Varying a nanobody against a Cryptococcus AA1-like protein

The target is an AA1-like domain-containing protein from Cryptococcus: MFKSATVLATLALIVSPVLAADYRVLVNKPDCQTVDQFKFNYETLCPVFDVGSPNTYKGVLFEAGDFSGANNATQARVYCTWTNATDGSTYTLSDDVAISLGGSKA

The starting binder is a nanobody (VHH) of 117 residues: QLQLVESGGGLVQAGGSLRLSCTASGSTLGMGWFRQGPGKEREFVASINVKVGITYYVDSVKGRFTISRDNAKNTLYLQMNSLKSEDTAVYYCAAGSYARGRFTFHWGKGTRVTVSS

Co-folded model of the target and the binder:
């Protein structure tokens, strides 16, 4: 009986197996970089930002524009996440990376 | 001052292949390729993070272009296969470096690729 659709009752269609926290924050692009250049710089620096730390890189995301779908040339939604080596918790360096690149918090 | 020197550009027929090289004069955190076609802004093509080895590509080149790096030679490569006329551009090597809390972005001088039909 395939209402065991259910089997896959995982019903994966409507439930993500993990609800990931949305770590995205809004940042302003520095004026002297294009969006593509800012994206490259952000994705390059984030994984190595916490140099010398026992902590480990977890993930990076860069999406041009604000949360309303505007300002694609001047702002981005970003995150830079790392894992604390002591307790396994996630922490963010999202604003810190942008500021180091000449951007700012929005 | 980090120097980036590109080579390998030229004239190639559509469907052909070309390999670009870029040698960096010092350590980098990441390297990549951008390109500027006629009448267009400089756009991202591909990159590689040096420490973690993660690569990124713009959708229009996925499956056709392969970025790689020879760490011993500080040299970045772009293998371009199945070239199309829309790939005609000046290709610029780019690099990011980090020292004393400061990230610095660097451009090369560019190498011209022309794809003829």
């Amino acid at each position: 009986m395939f209402k065991s659709a259910t089997v896959l009752a995982t019903l994966a269609l409507i439930v993500s197996p993990v609800l990931a926290a949305d770590y995205r924050v809004l940042v302003n692009k520095p004026d002297c970089q294009t969006v593509d250049q800012f994206k490259f710089n952000y994705e390059t620096l984030c994984p190595v930002f916490d140099v010398g730390s026992p902590n480990t890189y977890k993930g990076v995301l860069f999406e041009a524009g604000d949360f309303s779908g505007a300002n694609n040339a001047t702002q981005a939604r970003v995150y830079c996440t790392w894992t604390n080596a002591t307790d396994g918790s996630t922490y963010t360096l999202s604003d810190d990376v942008a500021i180091s690149l000449g951007g700012s918090k929005a | 001052q980090l120097q980036l020197v590109e080579s390998g550009g030229g004239l190639v027929q559509a469907g052909g292949s070309l390999r670009l090289s870029c040698t960096a004069s010092g350590s980098t955190l990441g390297m990549g390729w951008f390109r500027q076609g006629p009448g267009k802004e400089r756009e991202f093509v591909a990159s590689i993070n040096v420490k973690v080895g993660i690569t990124y590509y713009v959708d229009s080149v996925k499956g056709r272009f392969t970025i790689s790096r020879d760490n011993a030679k500080n040299t970045l490569y772009l293998q371009m296969n199945s070239l199309k006329s829309e790939d005609t551009a000046v290709y610029y090597c780019a690099a990011g470096s980090y020292a004393r809390g400061r990230f610095t972005f660097h451009w090369g001088k560019g190498t011209r690729v022309t794809v003829s039909s």

The site centers on a target helix bearing D36, Q37, F40, N41, E43, T44 and L45. It extends into the following loop, around P47 and V48, and takes in Y57 from a strand and L101 from another helix. Both chains are numbered sequentially, so binder positions follow no antibody numbering scheme. All structures and outcomes here are computed predictions, and none has been measured in the laboratory.

Each candidate is made from the best design so far, called the incumbent, and is compared with it. Mutations, always in the binder, carry forward only when their candidate becomes the incumbent.

The first candidate is A99V, which enlarges an alanine in CDR3, the nanobody's third binding loop. A99 has no lasting contact with the target. The predicted effect is neutral, and the starting design stays. Valine finds no partner either, which probably explains the result. Binder F105 loses its contact with target N41, at no evident cost.

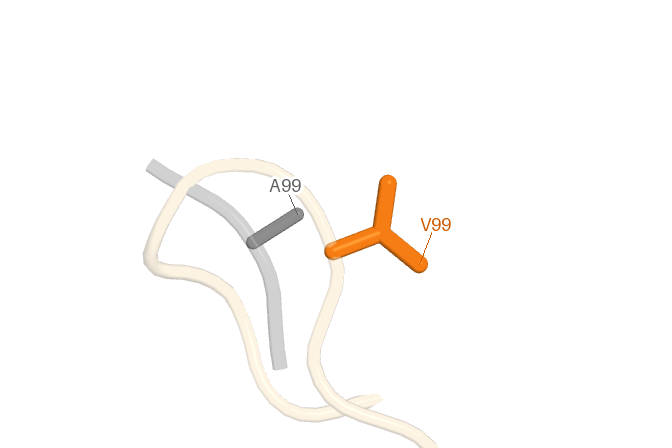
Close-up of A99V, with the old side chain in gray and the new one in orange; target residues, blue in close-ups, are too distant to appear here. Here and below, any dashes link polar atoms that lie close in one sampled model; the text follows the consensus of the predictions, so the two can differ.

F103N also lies in CDR3, at a phenylalanine that rests against target N41, T44, L45 and L101. The mutation is computed to be strongly unfavorable. The binder can no longer be placed reliably on the target, so there are no new contacts to read. A small polar amide is probably a poor substitute for a ring that covers two leucines and a threonine.

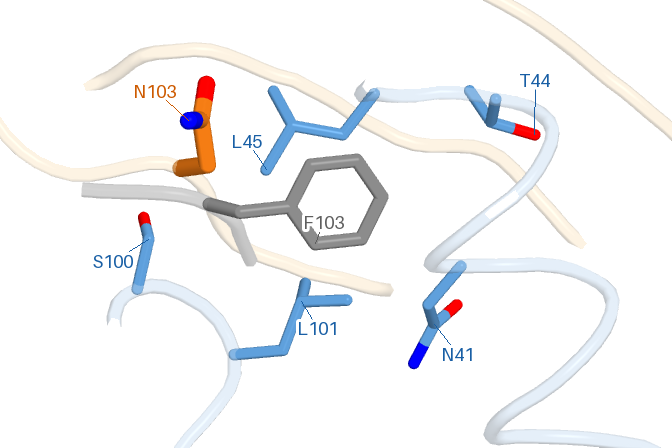
F103N with target N41, T44, L45, S100 and L101.

L29F+M31I alters the first binding loop, CDR1, where L29 touches target V48 and M31 only grazes target F40. This candidate is far inferior by the score, and its binding arrangement is uncertain. Phenylalanine may be too bulky beside target V48, or the branched isoleucine may disturb the loop, but the two effects cannot be separated.

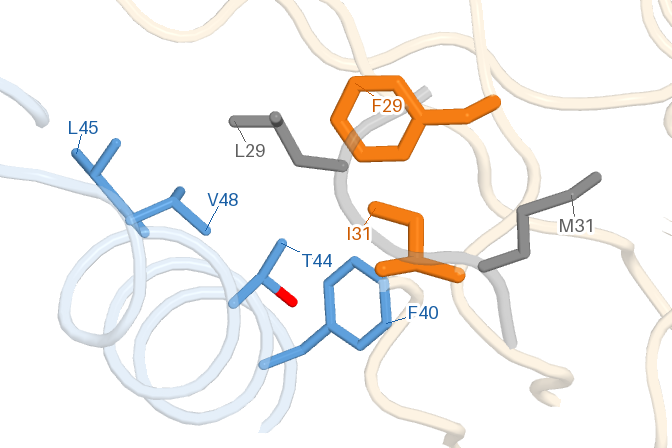
L29F+M31I with target F40, T44, L45 and V48.

R102I exchanges a charged, flexible CDR3 residue for a branched hydrophobic one. The arginine makes no consistent contact with the target. The predicted effect is positive, and this candidate becomes the incumbent. Isoleucine makes no consistent contact either, and binder F105 slips off target N41, so the contacts do not explain the gain. One possibility is that isoleucine restricts the backbone next to binder F103.

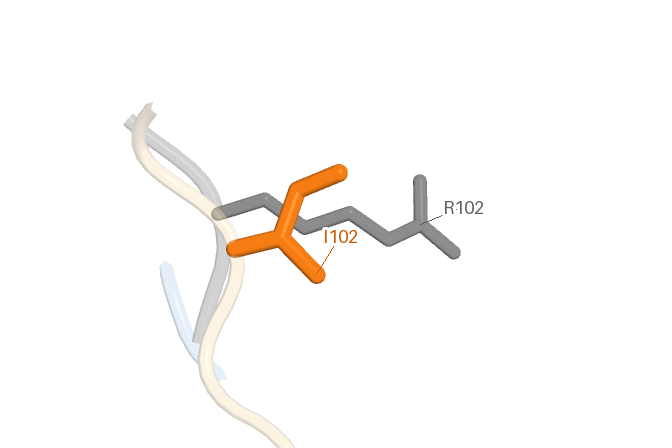
R102I, with no target residue near enough to be drawn.

With R102I in place, L29Q+F103Q puts glutamine at two hydrophobic positions: one against target V48, the other against target N41, T44, L45 and L101. The pair is computed to be highly unfavorable, and no dependable complex emerges. Burying amides against nonpolar surface costs them their hydrogen bonds to water, a penalty that could apply at either position.

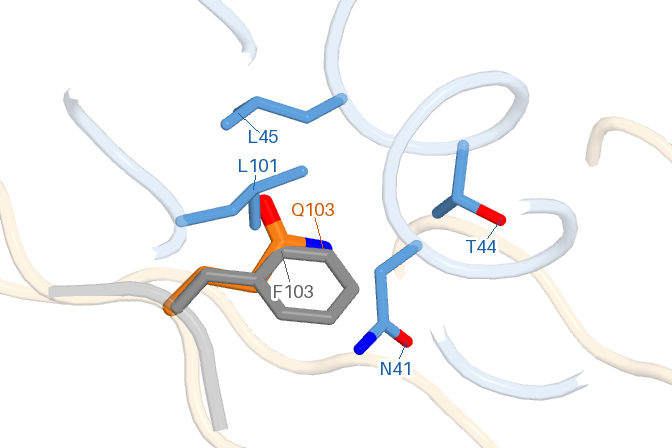
The F103Q mutation of the pair, with target N41, T44, L45 and L101.

F103Y adds just a hydroxyl to the ring that lies on target N41, T44, L45 and L101. By the score, the result is far inferior to the incumbent. The binder adopts a different pose, in which Y103 lies against target F49. A hydroxyl needs both room and a hydrogen-bond partner, and in this particular sequence the original pose may not supply them.

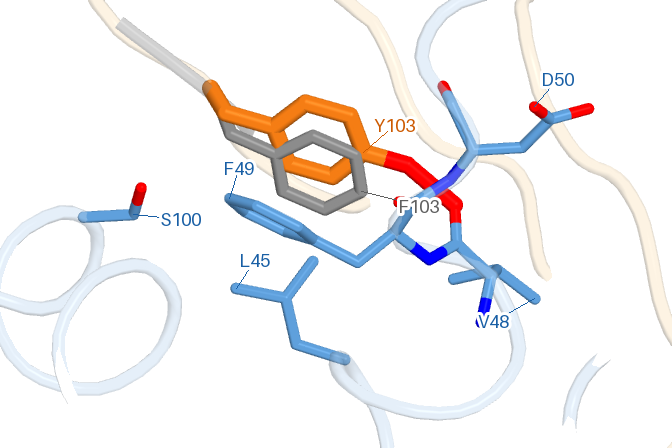
F103Y with target L45, V48, F49, D50 and S100.

N49H+F103H introduces two histidines. Binder N49, in CDR2, hydrogen-bonds to the backbone of target T44 and touches target P47, while F103 occupies its patch around target L45 and L101. The predicted effect is strongly negative, leaving the binder without a well-defined position. Histidine might miss the backbone hydrogen bond, be too polar for the leucines, or both.

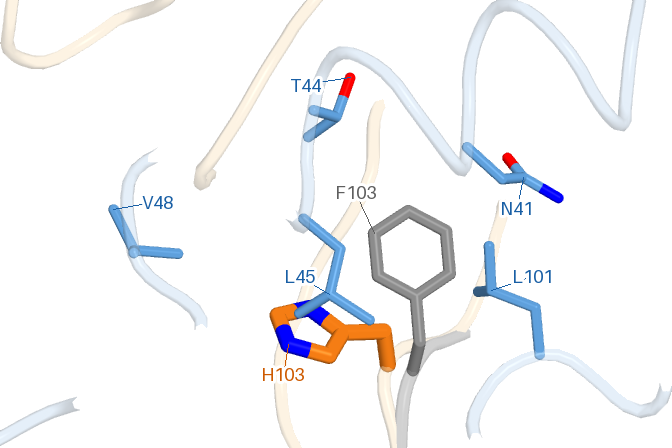
The F103H mutation of the pair, with target N41, T44, L45, V48 and L101.

L29G removes the side chain that meets target V48. It is computed to be very unfavorable, and the modelled complex is too uncertain to interpret. Since this mutation comes alone, it shows that binder position 29 matters in its own right. Glycine gives up a hydrophobic contact and makes the backbone more flexible, and either could unsettle CDR1.

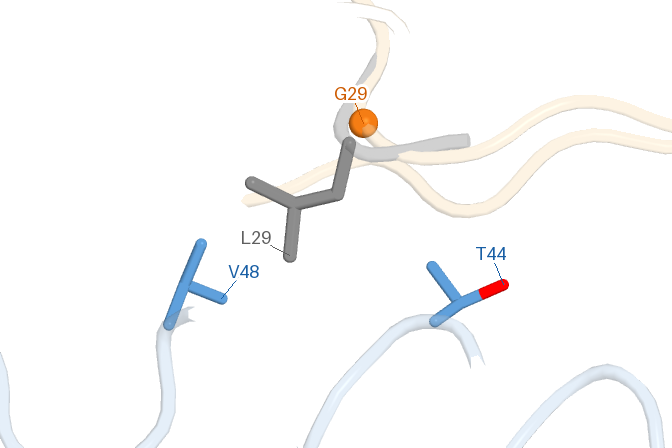
L29G with target T44 and V48.

S47R places a long, positively charged side chain where a small binder serine sits against target F40. The candidate is far inferior by the score. Arginine keeps the contact with target F40, lies along target E43 and forms a salt bridge with it, but also comes close to the positive charge of target K39. Meanwhile binder N49 loses its hydrogen bond to the target T44 backbone, and binder Y56 leaves target E43. Repulsion and lost contacts probably outweigh the salt bridge, which is why a new interaction should be judged along with its surroundings.

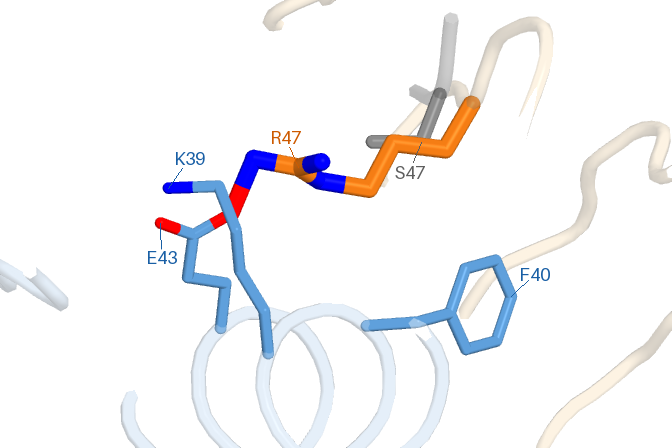
S47R with target K39, F40 and E43.

Y56N+Y98L replaces two binder tyrosines, Y56 against target E43 and Y98 against target L45. The score is essentially unchanged, and neither mutation is kept. N56 now hydrogen-bonds to target E43, whereas L98 has no persistent contact. A gain may offset a loss, or neither ring may contribute much in this design.

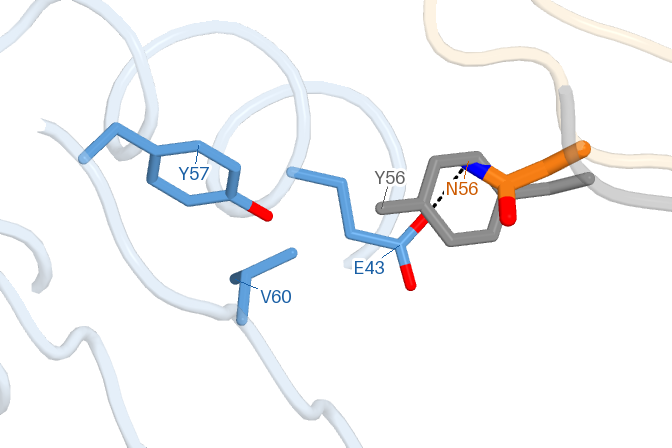
The Y56N mutation of the pair, with target E43, Y57 and V60.

F103L keeps the position hydrophobic but removes the ring that contacts target N41, T44, L45 and L101. The predicted effect is large and negative, with no trustworthy pose. Hydrophobicity alone therefore seems insufficient here. Leucine lacks the reach and flat face of phenylalanine, which may be needed to span residues from two target helices.

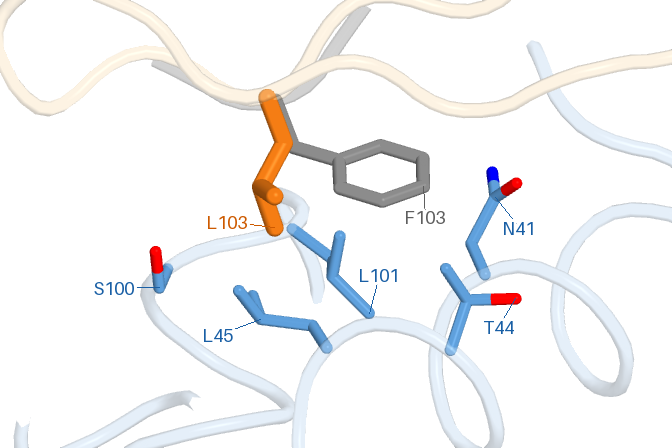
F103L with target N41, T44, L45, S100 and L101.

G32M+K51M puts methionine at binder G32, which lightly brushes target F40, and at binder K51, which leans on target V48. Together they are computed to be strongly unfavorable, and the binder's placement becomes unclear. A long side chain at position 32 could crowd target F40, although the loss of the lysine may also contribute.

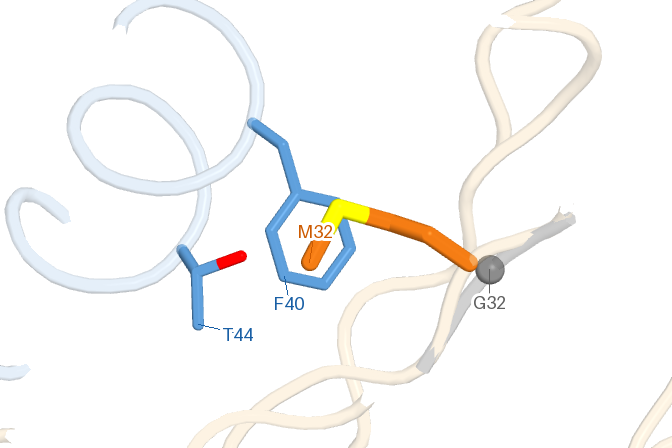
The G32M mutation of the pair, with target F40 and T44.

F103H now comes alone, offering a smaller, more polar ring in place of the one on target N41, T44, L45 and L101. It is far inferior by the score and yields no reliable complex. This mutation is thus enough to cause a large loss without N49H, whose own effect remains unknown. Ring size and a largely nonpolar face both appear to matter.

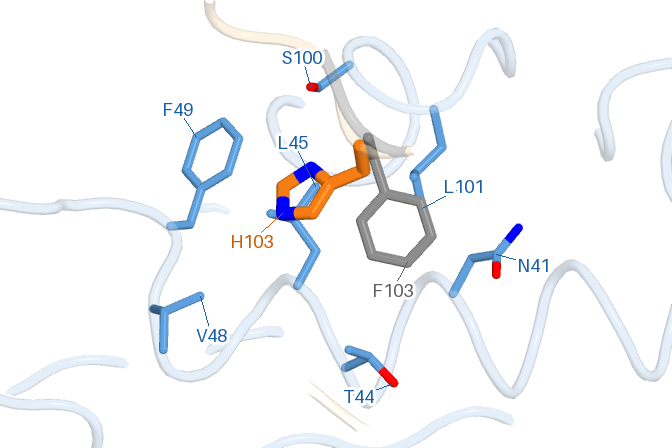
F103H with target residues including N41, T44, L45 and L101.

S97T adds a methyl group to a CDR3 serine that has no sustained contact with the target. The mutation is computed to be favorable, so the incumbent now carries S97T+R102I. Threonine has no sustained contact either, and the interface offers no direct explanation. Like isoleucine, it branches close to the backbone, so it might help the loop hold a useful shape.

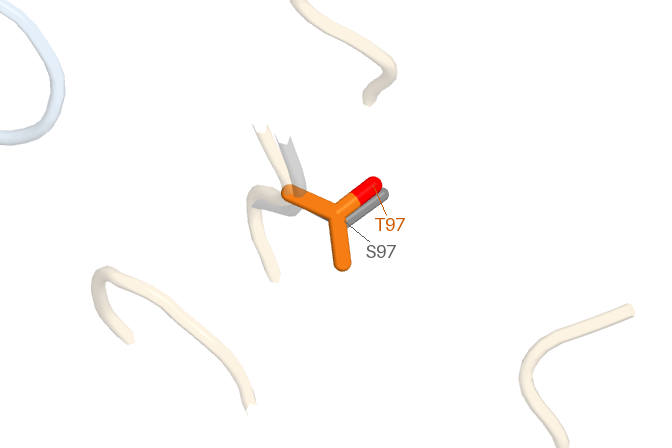
S97T, with no target residue near enough to be drawn.

G30P changes a CDR1 glycine that makes only glancing contact with target F40 and T44. The predicted effect is sharply negative, and no clear binding pose remains. Glycine can adopt backbone angles that proline cannot, so the mutation may distort the loop. The proline ring may also lack room so close to the target helix.

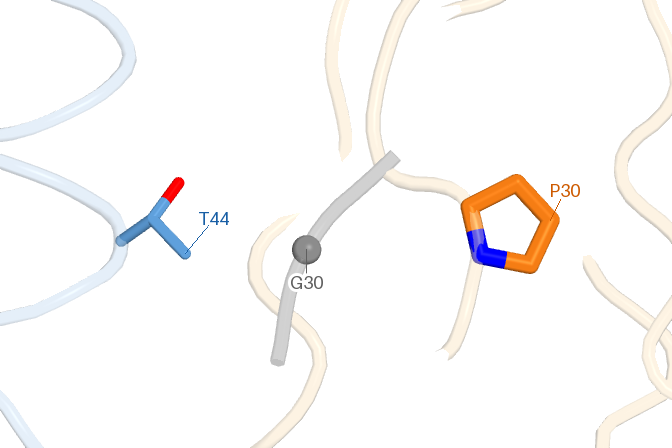
G30P with target T44.

L29V+F103Y shortens the side chain on target V48 and adds a hydroxyl to the ring on target N41, T44, L45 and L101. This candidate is superior by the score and becomes the incumbent. V29 touches both T44 and V48 of the target, while Y103 keeps the phenylalanine's contacts and adds a hydrogen bond to target N41. Elsewhere, binder N49 gains contact with target P47, and binder Y98 meets target V48 and hydrogen-bonds to the backbone of target F49.

F103Y was strongly unfavorable earlier, when both L29V and S97T were absent. Either or both may let the binder settle so that the hydroxyl finds a partner. Valine is never tested alone, so the gain belongs to the pair in this background.

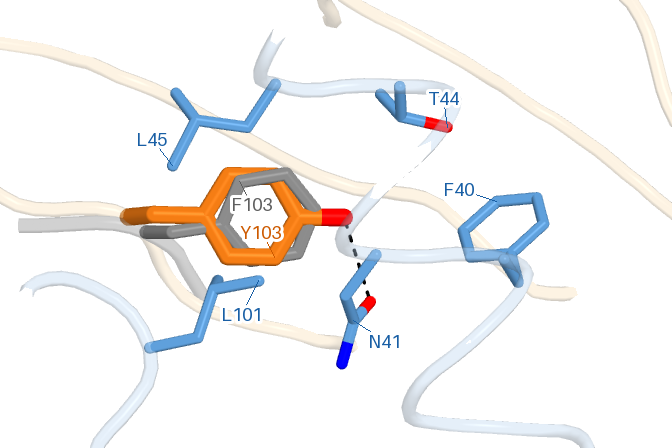
The F103Y mutation of the pair, with target F40, N41, T44, L45 and L101.

G32W puts the largest side chain at the glycine that just reaches target F40. It is computed to be highly unfavorable, and the binder cannot be positioned with confidence. Together with the candidate containing G32M, this suggests that the space beside binder position 32 needs to stay open, probably to accommodate target F40.

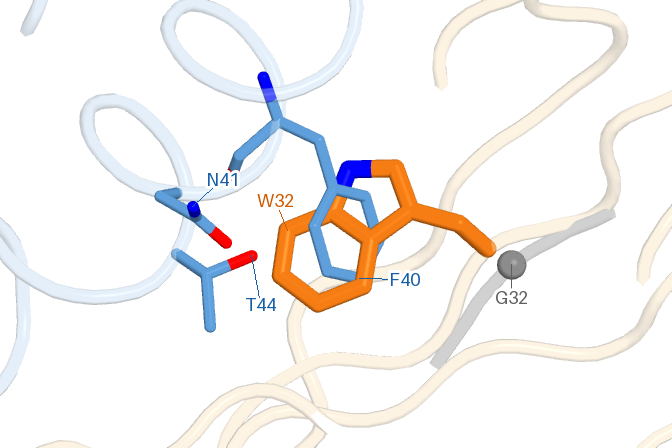
G32W with target F40, N41 and T44.

Y103L replaces the tyrosine that hydrogen-bonds to target N41 and lies against target N41, T44, L45 and L101. The predicted effect is strongly negative. Leucine still touches target N41, L45 and L101, but the hydrogen bond and the contact with target T44 are gone. Binder Y98 also loses its packing against target F49, and binder F105 against target N41. The ring seems both to fill its own patch and to support the neighboring CDR3 contacts.

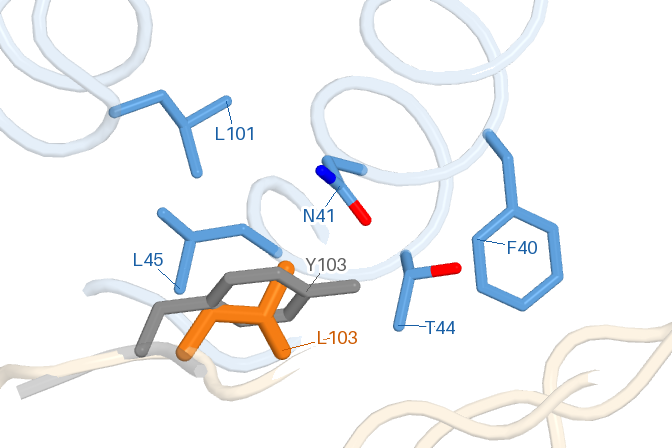
Y103L with target F40, N41, T44, L45 and L101.

The best design overall is L29V+S97T+R102I+F103Y, which is far superior to the start by the score and has a confidently predicted interface. Its sequence is: QLQLVESGGGLVQAGGSLRLSCTASGSTVGMGWFRQGPGKEREFVASINVKVGITYYVDSVKGRFTISRDNAKNTLYLQMNSLKSEDTAVYYCAAGTYARGIYTFHWGKGTRVTVSS

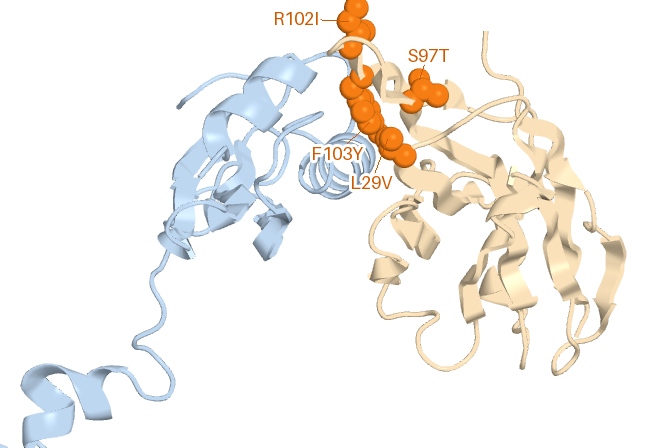
The whole final complex, with the target in pale blue, the binder in pale orange and the side chains that differ from the start as orange spheres.

For this target, the predictions favor a six-membered aromatic ring at binder position 103, covering target N41, T44, L45 and L101. Phenylalanine serves, and tyrosine adds a hydrogen bond to target N41 in the design that also has V29 and T97. At binder position 29 they favor a moderately sized aliphatic residue, leucine or valine, against target V48. They also prefer threonine at 97 and isoleucine at 102, perhaps for loop shape, since neither holds a contact with the target.

The rest of the modelled interface is less thoroughly tested. Binder F34, S47 and F105 surround target F40, while binder F44 and W107 meet target D36 and Q37 respectively. Binder N49 and Y98 hydrogen-bond to the target backbone at T44 and F49, and binder K51, V52 and I54 cover target V48, P47 and Y57. Binder Y56, on target E43, can be exchanged together with Y98 with little effect, though that test precedes the wider contacts of Y98.

The predictions disfavor asparagine, histidine or leucine at binder position 103, glycine at 29, proline at 30 and bulk at 32. They also disfavor arginine at binder position 47, near target K39, despite its salt bridge. Overall, they favor a binder that lays aromatic rings along the target helix and keeps small residues at positions 30, 32 and 47, where target F40 comes close.